# A minibinder against a Cystobacterineae immunity protein

The surface covered by this 74-residue minibinder combined exposed strand edges, hydrophobic patches and acidic side chains. It belonged to the Immunity MXAN-0049 protein domain-containing protein from Cystobacterineae.

Target sequence: MSFPSNFAPEAGLSIPVVHVKVASLLSELAPGDVQLIPADIEGQPDQYLVLVATRPIRCIDEKASEVSFWTPEQGVPEKIGQYMGVDRLRIDKTKVGNTQVFRPEGWEVVLIISEEIKDALERMGASGTRFEEV

Starting binder: MYAFQGPKGSLAGKLDKKLSKQLKELKRKNKFNLKDFDRNNPSKFKKKEEELSDGTIGIIEADKNGTLKIRLEN

Here is the predicted structure of the unmutated complex.
Amino acid sequence: MSFPSNFAPEAGLSIPVVHVKVASLLSELAPGDVQLIPADIEGQPDQYLVLVATRPIRCIDEKASEVSFWTPEQGVPEKIGQYMGVDRLRIDKTKVGNTQVFRPEGWEVVLIISEEIKDALERMGASGTRFEEV
Amino acid sequence: MYAFQGPKGSLAGKLDKKLSKQLKELKRKNKFNLKDFDRNNPSKFKKKEEELSDGTIGIIEADKNGTLKIRLEN
């Protein structure tokens, strides 16, 4: 059985722990979009930080994306009207403004970055990192 | 705009594979929201402890300087 790539658990599960080199790049390019919290990981000599995207944006293009919503007949009343699934994610860029790092409001399992940041990460040698245009 | 998609695509760099799994599990199990962490008032951060599937106890706490201390105890 394969899970859909966009099946999402509860929010907060994808908060990245980043190396100080990545954190420095984010501080330079998008200082207002992130909170970077120093993290000492026992047994790890390098400096790491926890990355928190501070500003969710309601940006999912519901016509261009494949979306589903929680409904009353599913018996989870606290979730009614929230996204249950988002496939083929596309965003409405008119909602983003100048924000370069953020999570979609209501679908915070995904971290969205600008092309500038993507390119900078690739130039620094983060070649194992995968990105999907949205 | 681009969505981050890496299966090893944590922006953490080259953490040990076992440690990376343990950190992901700790974050997943510990349903806390670090967005309410205030680096200017770290003493208000409540210590978080979670037992992971391998029996390890994951501990997250803040020191007085606003640094998160993450440790794994067997």

Every structure and every effect on binding was computed, not measured. Each trial was compared with the baseline, the best design up to that point.

## The strand edges and a neighbouring loop

Trial 1 combined Tyr2Phe and Gly66Glu. Binder Tyr2 paired its backbone with target Ile113 and lay against Glu115, Lys118 and Phe131 through Glu133; binder Gly66 grazed target Ile37 and Pro38. The variant ranked lower. It could not be placed reliably on the target, and neither substitution could be singled out.

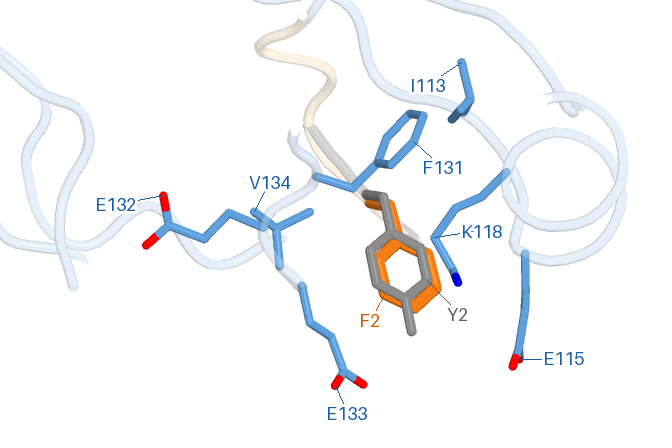
Tyr2Phe, old side chain gray and new orange, with target residues including Glu115, Lys118 and Phe131 in blue. These views use one predicted model apiece and draw its polar contacts as dashes; the description keeps to bonds found in a majority of the models.

Trial 2 made Tyr2Asn and Phe4Val in the binder's first strand, where Phe4 bonded to the backbone of target Leu111 and touched Thr129 and Phe131. The pair underperformed in silico. No dependable pose emerged; the smaller side chains may have covered too little surface.

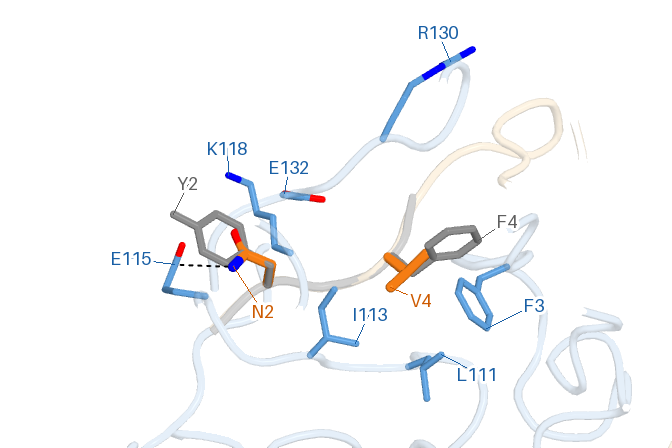
Tyr2Asn and Phe4Val near target Leu111, Ile113 and Lys118.

Trial 3, Phe37Asn with Arg39Tyr, changed binder loop residues that rested on target Ile37 and Pro38, respectively. It was inferior by the score. Its placement was uncertain, so lost hydrophobic cover of Ile37 was only a possible cause.

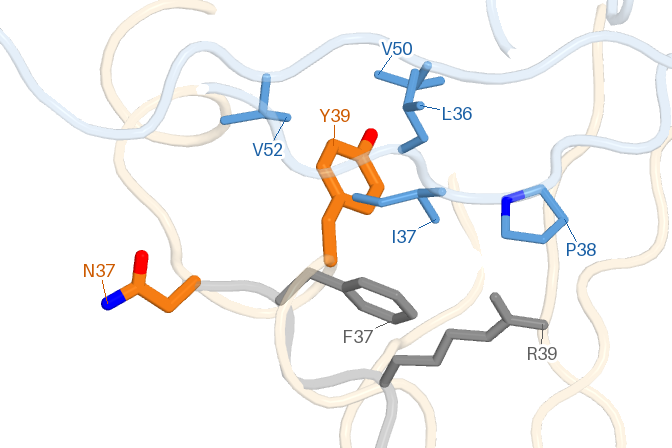
Phe37Asn and Arg39Tyr overlaid on the earlier pose, near target Ile37 and Pro38.

## The helix and the segments before it

Trial 4 introduced Lys31Tyr at a binder helix position without a consistent target contact. It ranked higher and became the baseline. The tyrosine also lacked a steady partner, but binder Phe32 now met target Pro16 and Val17, while binder Lys27 traded a hydrogen bond to target Ile15 for contact with Pro16. The benefit may have been indirect.

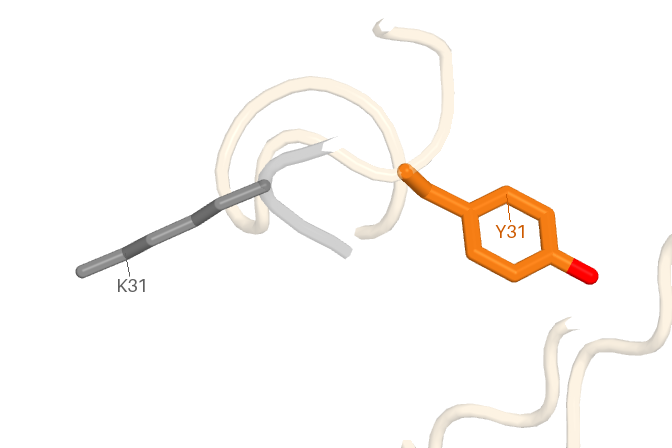
Lys31Tyr, with the old binder overlaid on the new pose and no target residue close enough to draw.

Trial 5 combined Phe4Ile, Lys27Leu and Arg39Lys. On the target, Thr129 and Phe131 had met the phenylalanine, Ser14 and Pro16 the lysine, and Pro38 the arginine. The variant outperformed the baseline in silico by a wide margin, and all three substitutions were kept. In a shifted pose, binder Ile4 retained target Phe131 and the Leu111 backbone bond, binder Leu27 met target Val17, and Lys39 had no steady partner. Binder Tyr31 also reached target Leu13. A better hydrophobic fit was plausible, but no single substitution could take the credit.

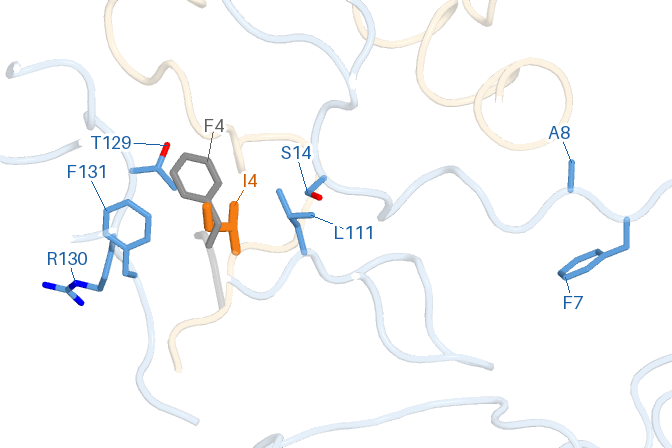
Phe4Ile among target Leu111, Thr129 and Phe131.

Trial 6 paired Gly6His with Leu19Tyr. Binder Gly6 had brushed target Gly12 and Ser14, and binder Leu19 had leaned on target Gln44. The ranking hardly moved, and the baseline stayed. His6 found no regular partner, while Tyr19 kept Gln44 and added target Ile41 and a hydrogen bond to the Glu42 backbone. Extra contacts brought no net predicted gain.

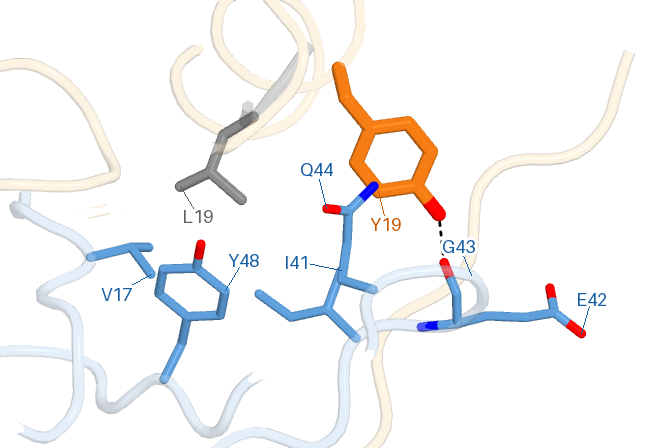
Leu19Tyr beside target Ile41, Glu42 and Gln44.

Trial 7 made Leu19Tyr alone, again replacing the leucine against target Gln44. It ranked lower. The pose moved and the tyrosine held no steady contact, suggesting that its fit depended on the surrounding sequence.

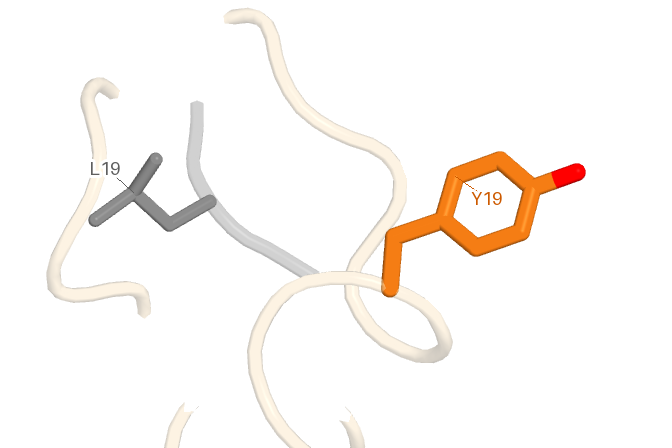
Leu19Tyr, with the old binder overlaid on the new pose and no target residue in drawing range.

Trial 8 made Ser10His, Leu27Ile and Lys35Ala. Binder Ser10 had a backbone hydrogen bond to target Thr129, binder Leu27 touched target Val17, and binder Lys35 lay on target Val52 while forming a salt bridge with Glu108. The result was far inferior by the score. Ile27 touched target Pro16 and Val17, but His10 only skimmed target Val22 and Ala126, and Ala35 scarcely reached Val52. Losing the salt bridge, the hydrogen bond or both probably mattered.

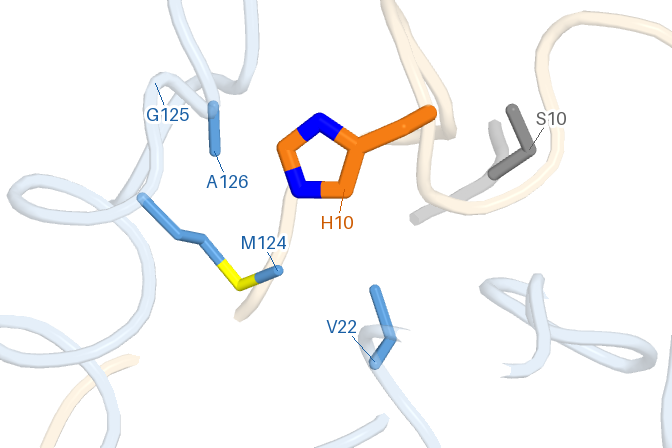
Ser10His near target Val22 and Ala126, with the old binder overlaid on the new pose.

Trial 9, Leu19Pro with Lys35Arg, altered the binder's contacts with target Gln44 and with Val52 and Glu108. It underperformed severely in silico. Arginine preserved the lysine's contacts, whereas proline lost Gln44. Proline lacks the backbone NH used in helical hydrogen bonding, making it the likelier cause, though it was not tested alone.

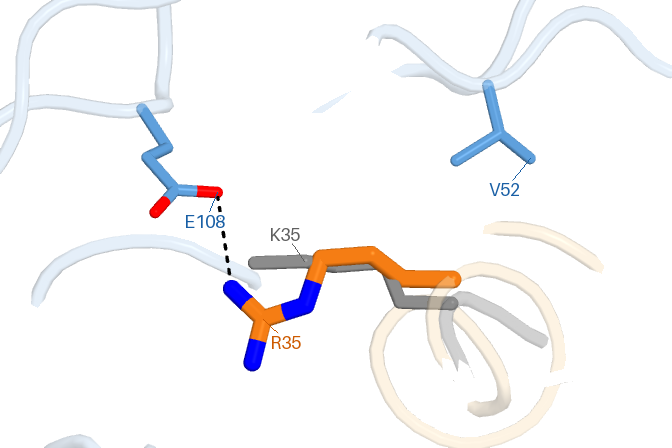
Lys35Arg with target Val52 and Glu108.

## The terminal strands and the middle of the helix

Trial 10 placed Leu72Phe in the binder's fourth strand, where leucine had lightly touched target Glu42. It was superior by the score and was carried forward. Phe72 made no lasting target contact, although binder Leu19 gained target Ile41. Direct contacts did not explain the gain.

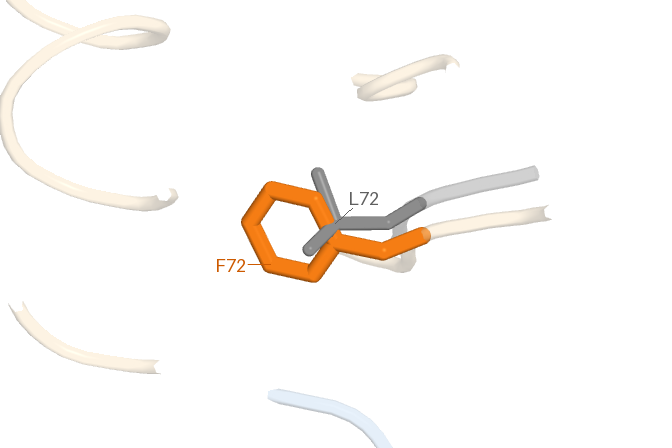
Leu72Phe, with no target residue near enough to show.

Trial 11 combined Tyr2Met, Arg28Leu and Lys69His. Binder Tyr2 lay against target Glu115, Lys118, Phe131 and Glu133; Arg28 touched target Leu13, and Lys69 formed a salt bridge with target Asp40. The variant ranked about level and was set aside. Methionine covered the tyrosine's site, leucine kept Leu13, and histidine hydrogen-bonded to Asp40, so each seemed an adequate stand-in.

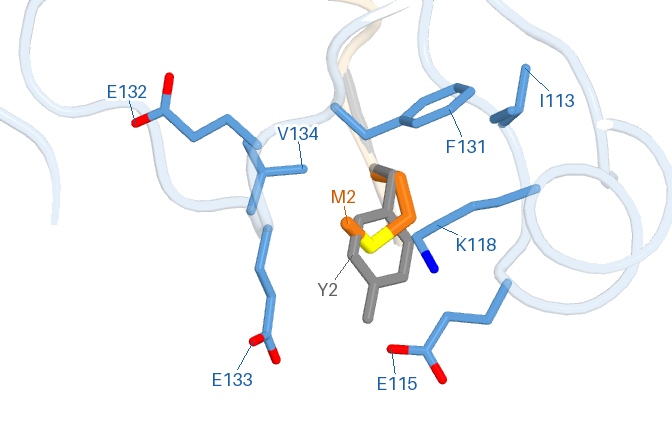
Tyr2Met against target Glu115, Lys118 and Phe131.

Trial 12 made Ala3Asp and Arg28Lys. The alanine had paired with the backbone of target Glu132, and the arginine had touched target Leu13. The score was essentially unchanged, and neither was kept. Both contacts survived. Binder Asp3 added target Val110 but brought negative charge near Glu132, effects that may have cancelled.

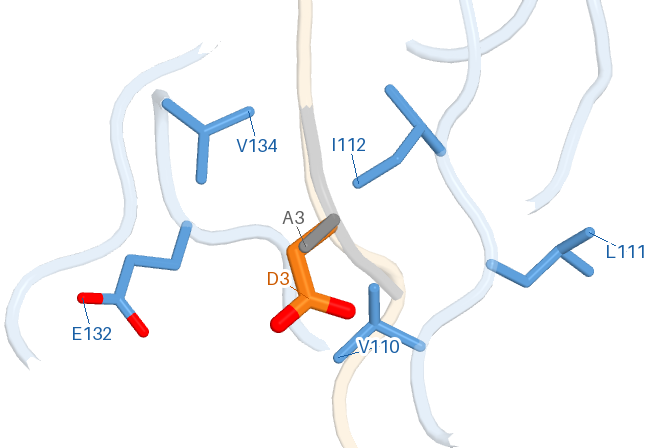
Ala3Asp near target Val110 and Glu132.

Trial 13 changed the same partner of target Leu13 through Arg28Ile alone. It roughly tied in silico, leaving the baseline in place. Isoleucine still touched Leu13, suggesting that this contact needed side-chain carbons more than charge.

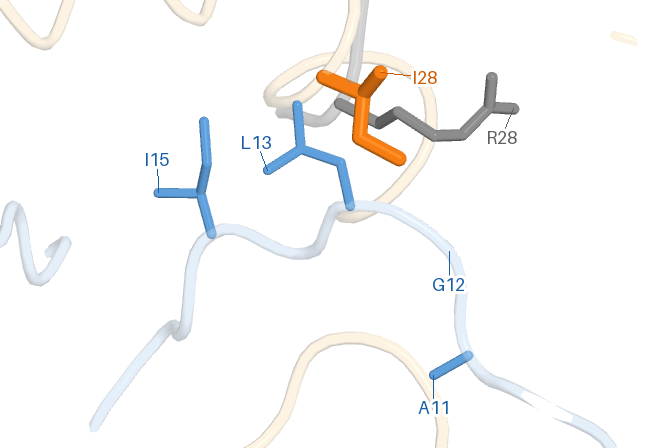
Arg28Ile beside target Gly12 and Leu13.

## The binder's first loop and its flanks

Trial 14 joined Lys8Asp to Phe32Pro. Binder Lys8 had glanced off target Gly128 and Arg130, while Phe32 no longer had a steady partner. The pair ranked higher and entered the baseline. Asp8 made only marginal contact with target Ile15 and Gly128, and Pro32 had no stable contact; elsewhere, binder Met1 gained target Ile91 and binder Leu11 gained Ile15. Removing positive charge near Arg130 or reshaping the helix might have helped, but the contacts did not settle it.

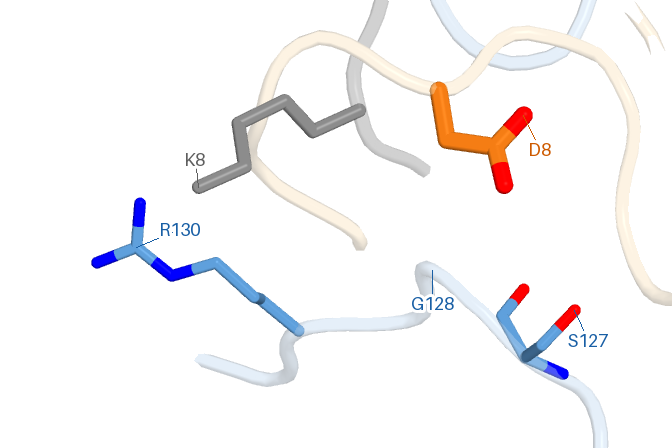
Lys8Asp near target Ser127, Gly128 and Arg130.

Trial 15 made Gly13Ser, Leu15Ile and Leu27Val. Binder Gly13 had grazed target His19 and Tyr48, Leu15 had touched target Gln44 and Tyr48, and Leu27 now rested on target Pro16. The variant was comparable by the score and was not adopted. Serine and isoleucine both met Tyr48, and valine kept Pro16. The serine's gain perhaps offset the isoleucine's loss of Gln44.

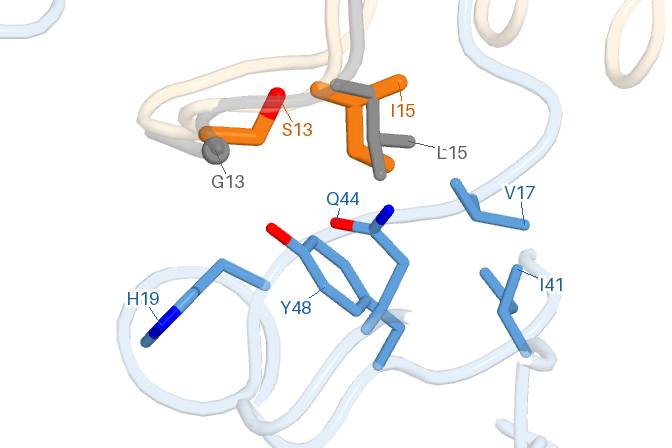
Gly13Ser and Leu15Ile around target His19, Gln44 and Tyr48.

Trial 16 tested Tyr2Phe alone, at the site lined by target Glu115, Lys118 and Phe131. It ranked about the same, and tyrosine stayed. Phenylalanine reproduced every contact, so the hydroxyl appeared dispensable. This cast suspicion on Gly66Glu in trial 1, although the baseline had since changed.

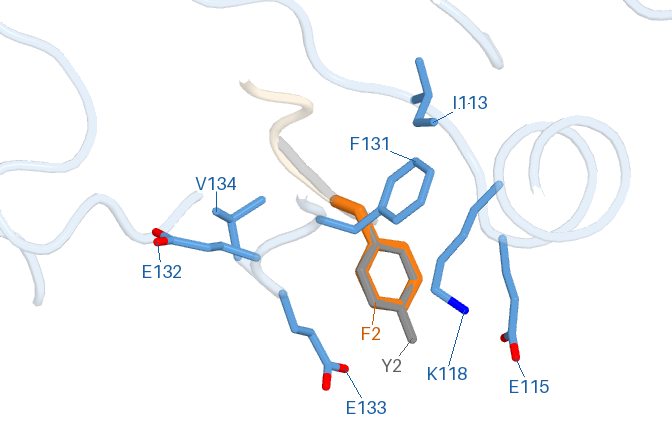
Tyr2Phe with target Ile113, Glu115, Lys118 and Phe131.

Trial 17 introduced Leu23Trp where the binder helix rested on target Ile41. It ranked far lower. Tryptophan touched target Val17, Ile41 and Tyr48, but binder Lys24 lost its backbone hydrogen bond to target Leu13. The bulky ring may have disturbed how the helix sat.

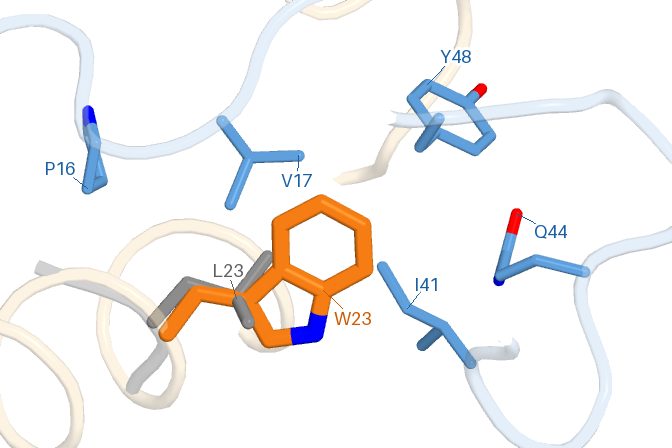
Leu23Trp among target Val17, Ile41 and Tyr48.

## The whole interface

The best design came from trial 14 and ranked far higher than the start. It carried Phe4Ile, Lys8Asp, Lys27Leu, Lys31Tyr, Phe32Pro, Arg39Lys and Leu72Phe.

Final binder: MYAIQGPDGSLAGKLDKKLSKQLKELLRKNYPNLKDFDKNNPSKFKKKEEELSDGTIGIIEADKNGTLKIRFEN

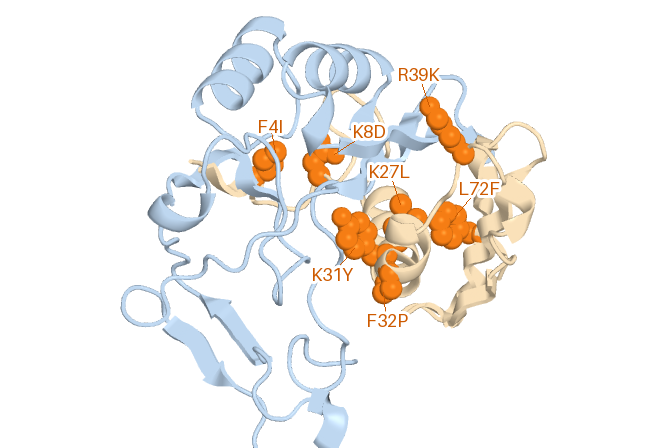
The final complex, with the target pale blue, the binder pale orange and side chains that differ from the start as orange spheres.

The predictions favored backbone pairing at two target edges: binder residues 1 to 5 along Leu111, Ile113 and Arg130 to Val134, and binder Leu68 and Ile70 along Pro38 to Glu42. Binder position 2 suited a sizeable, largely nonpolar side chain (tyrosine, phenylalanine or methionine), with isoleucine at 4 against target Phe131.

Between these strands, the favored binder had leucines at 11, 15, 19, 23, 27 and 34, and a positive side chain at 35 facing target Glu108. Its Tyr31 ultimately lay against target Leu13 and Val52 and hydrogen-bonded to Ala53 and Arg103, while its Phe37 covered target Ile37. Binder position 28 accepted basic or aliphatic residues.

The predictions argued against tryptophan at binder position 23 and tyrosine alone at 19. Less certainly, because these came in combinations, they disfavored shrinking positions 2 and 4, histidine at 10, proline at 19, alanine at 35, asparagine at 37 with tyrosine at 39, and glutamate at 66.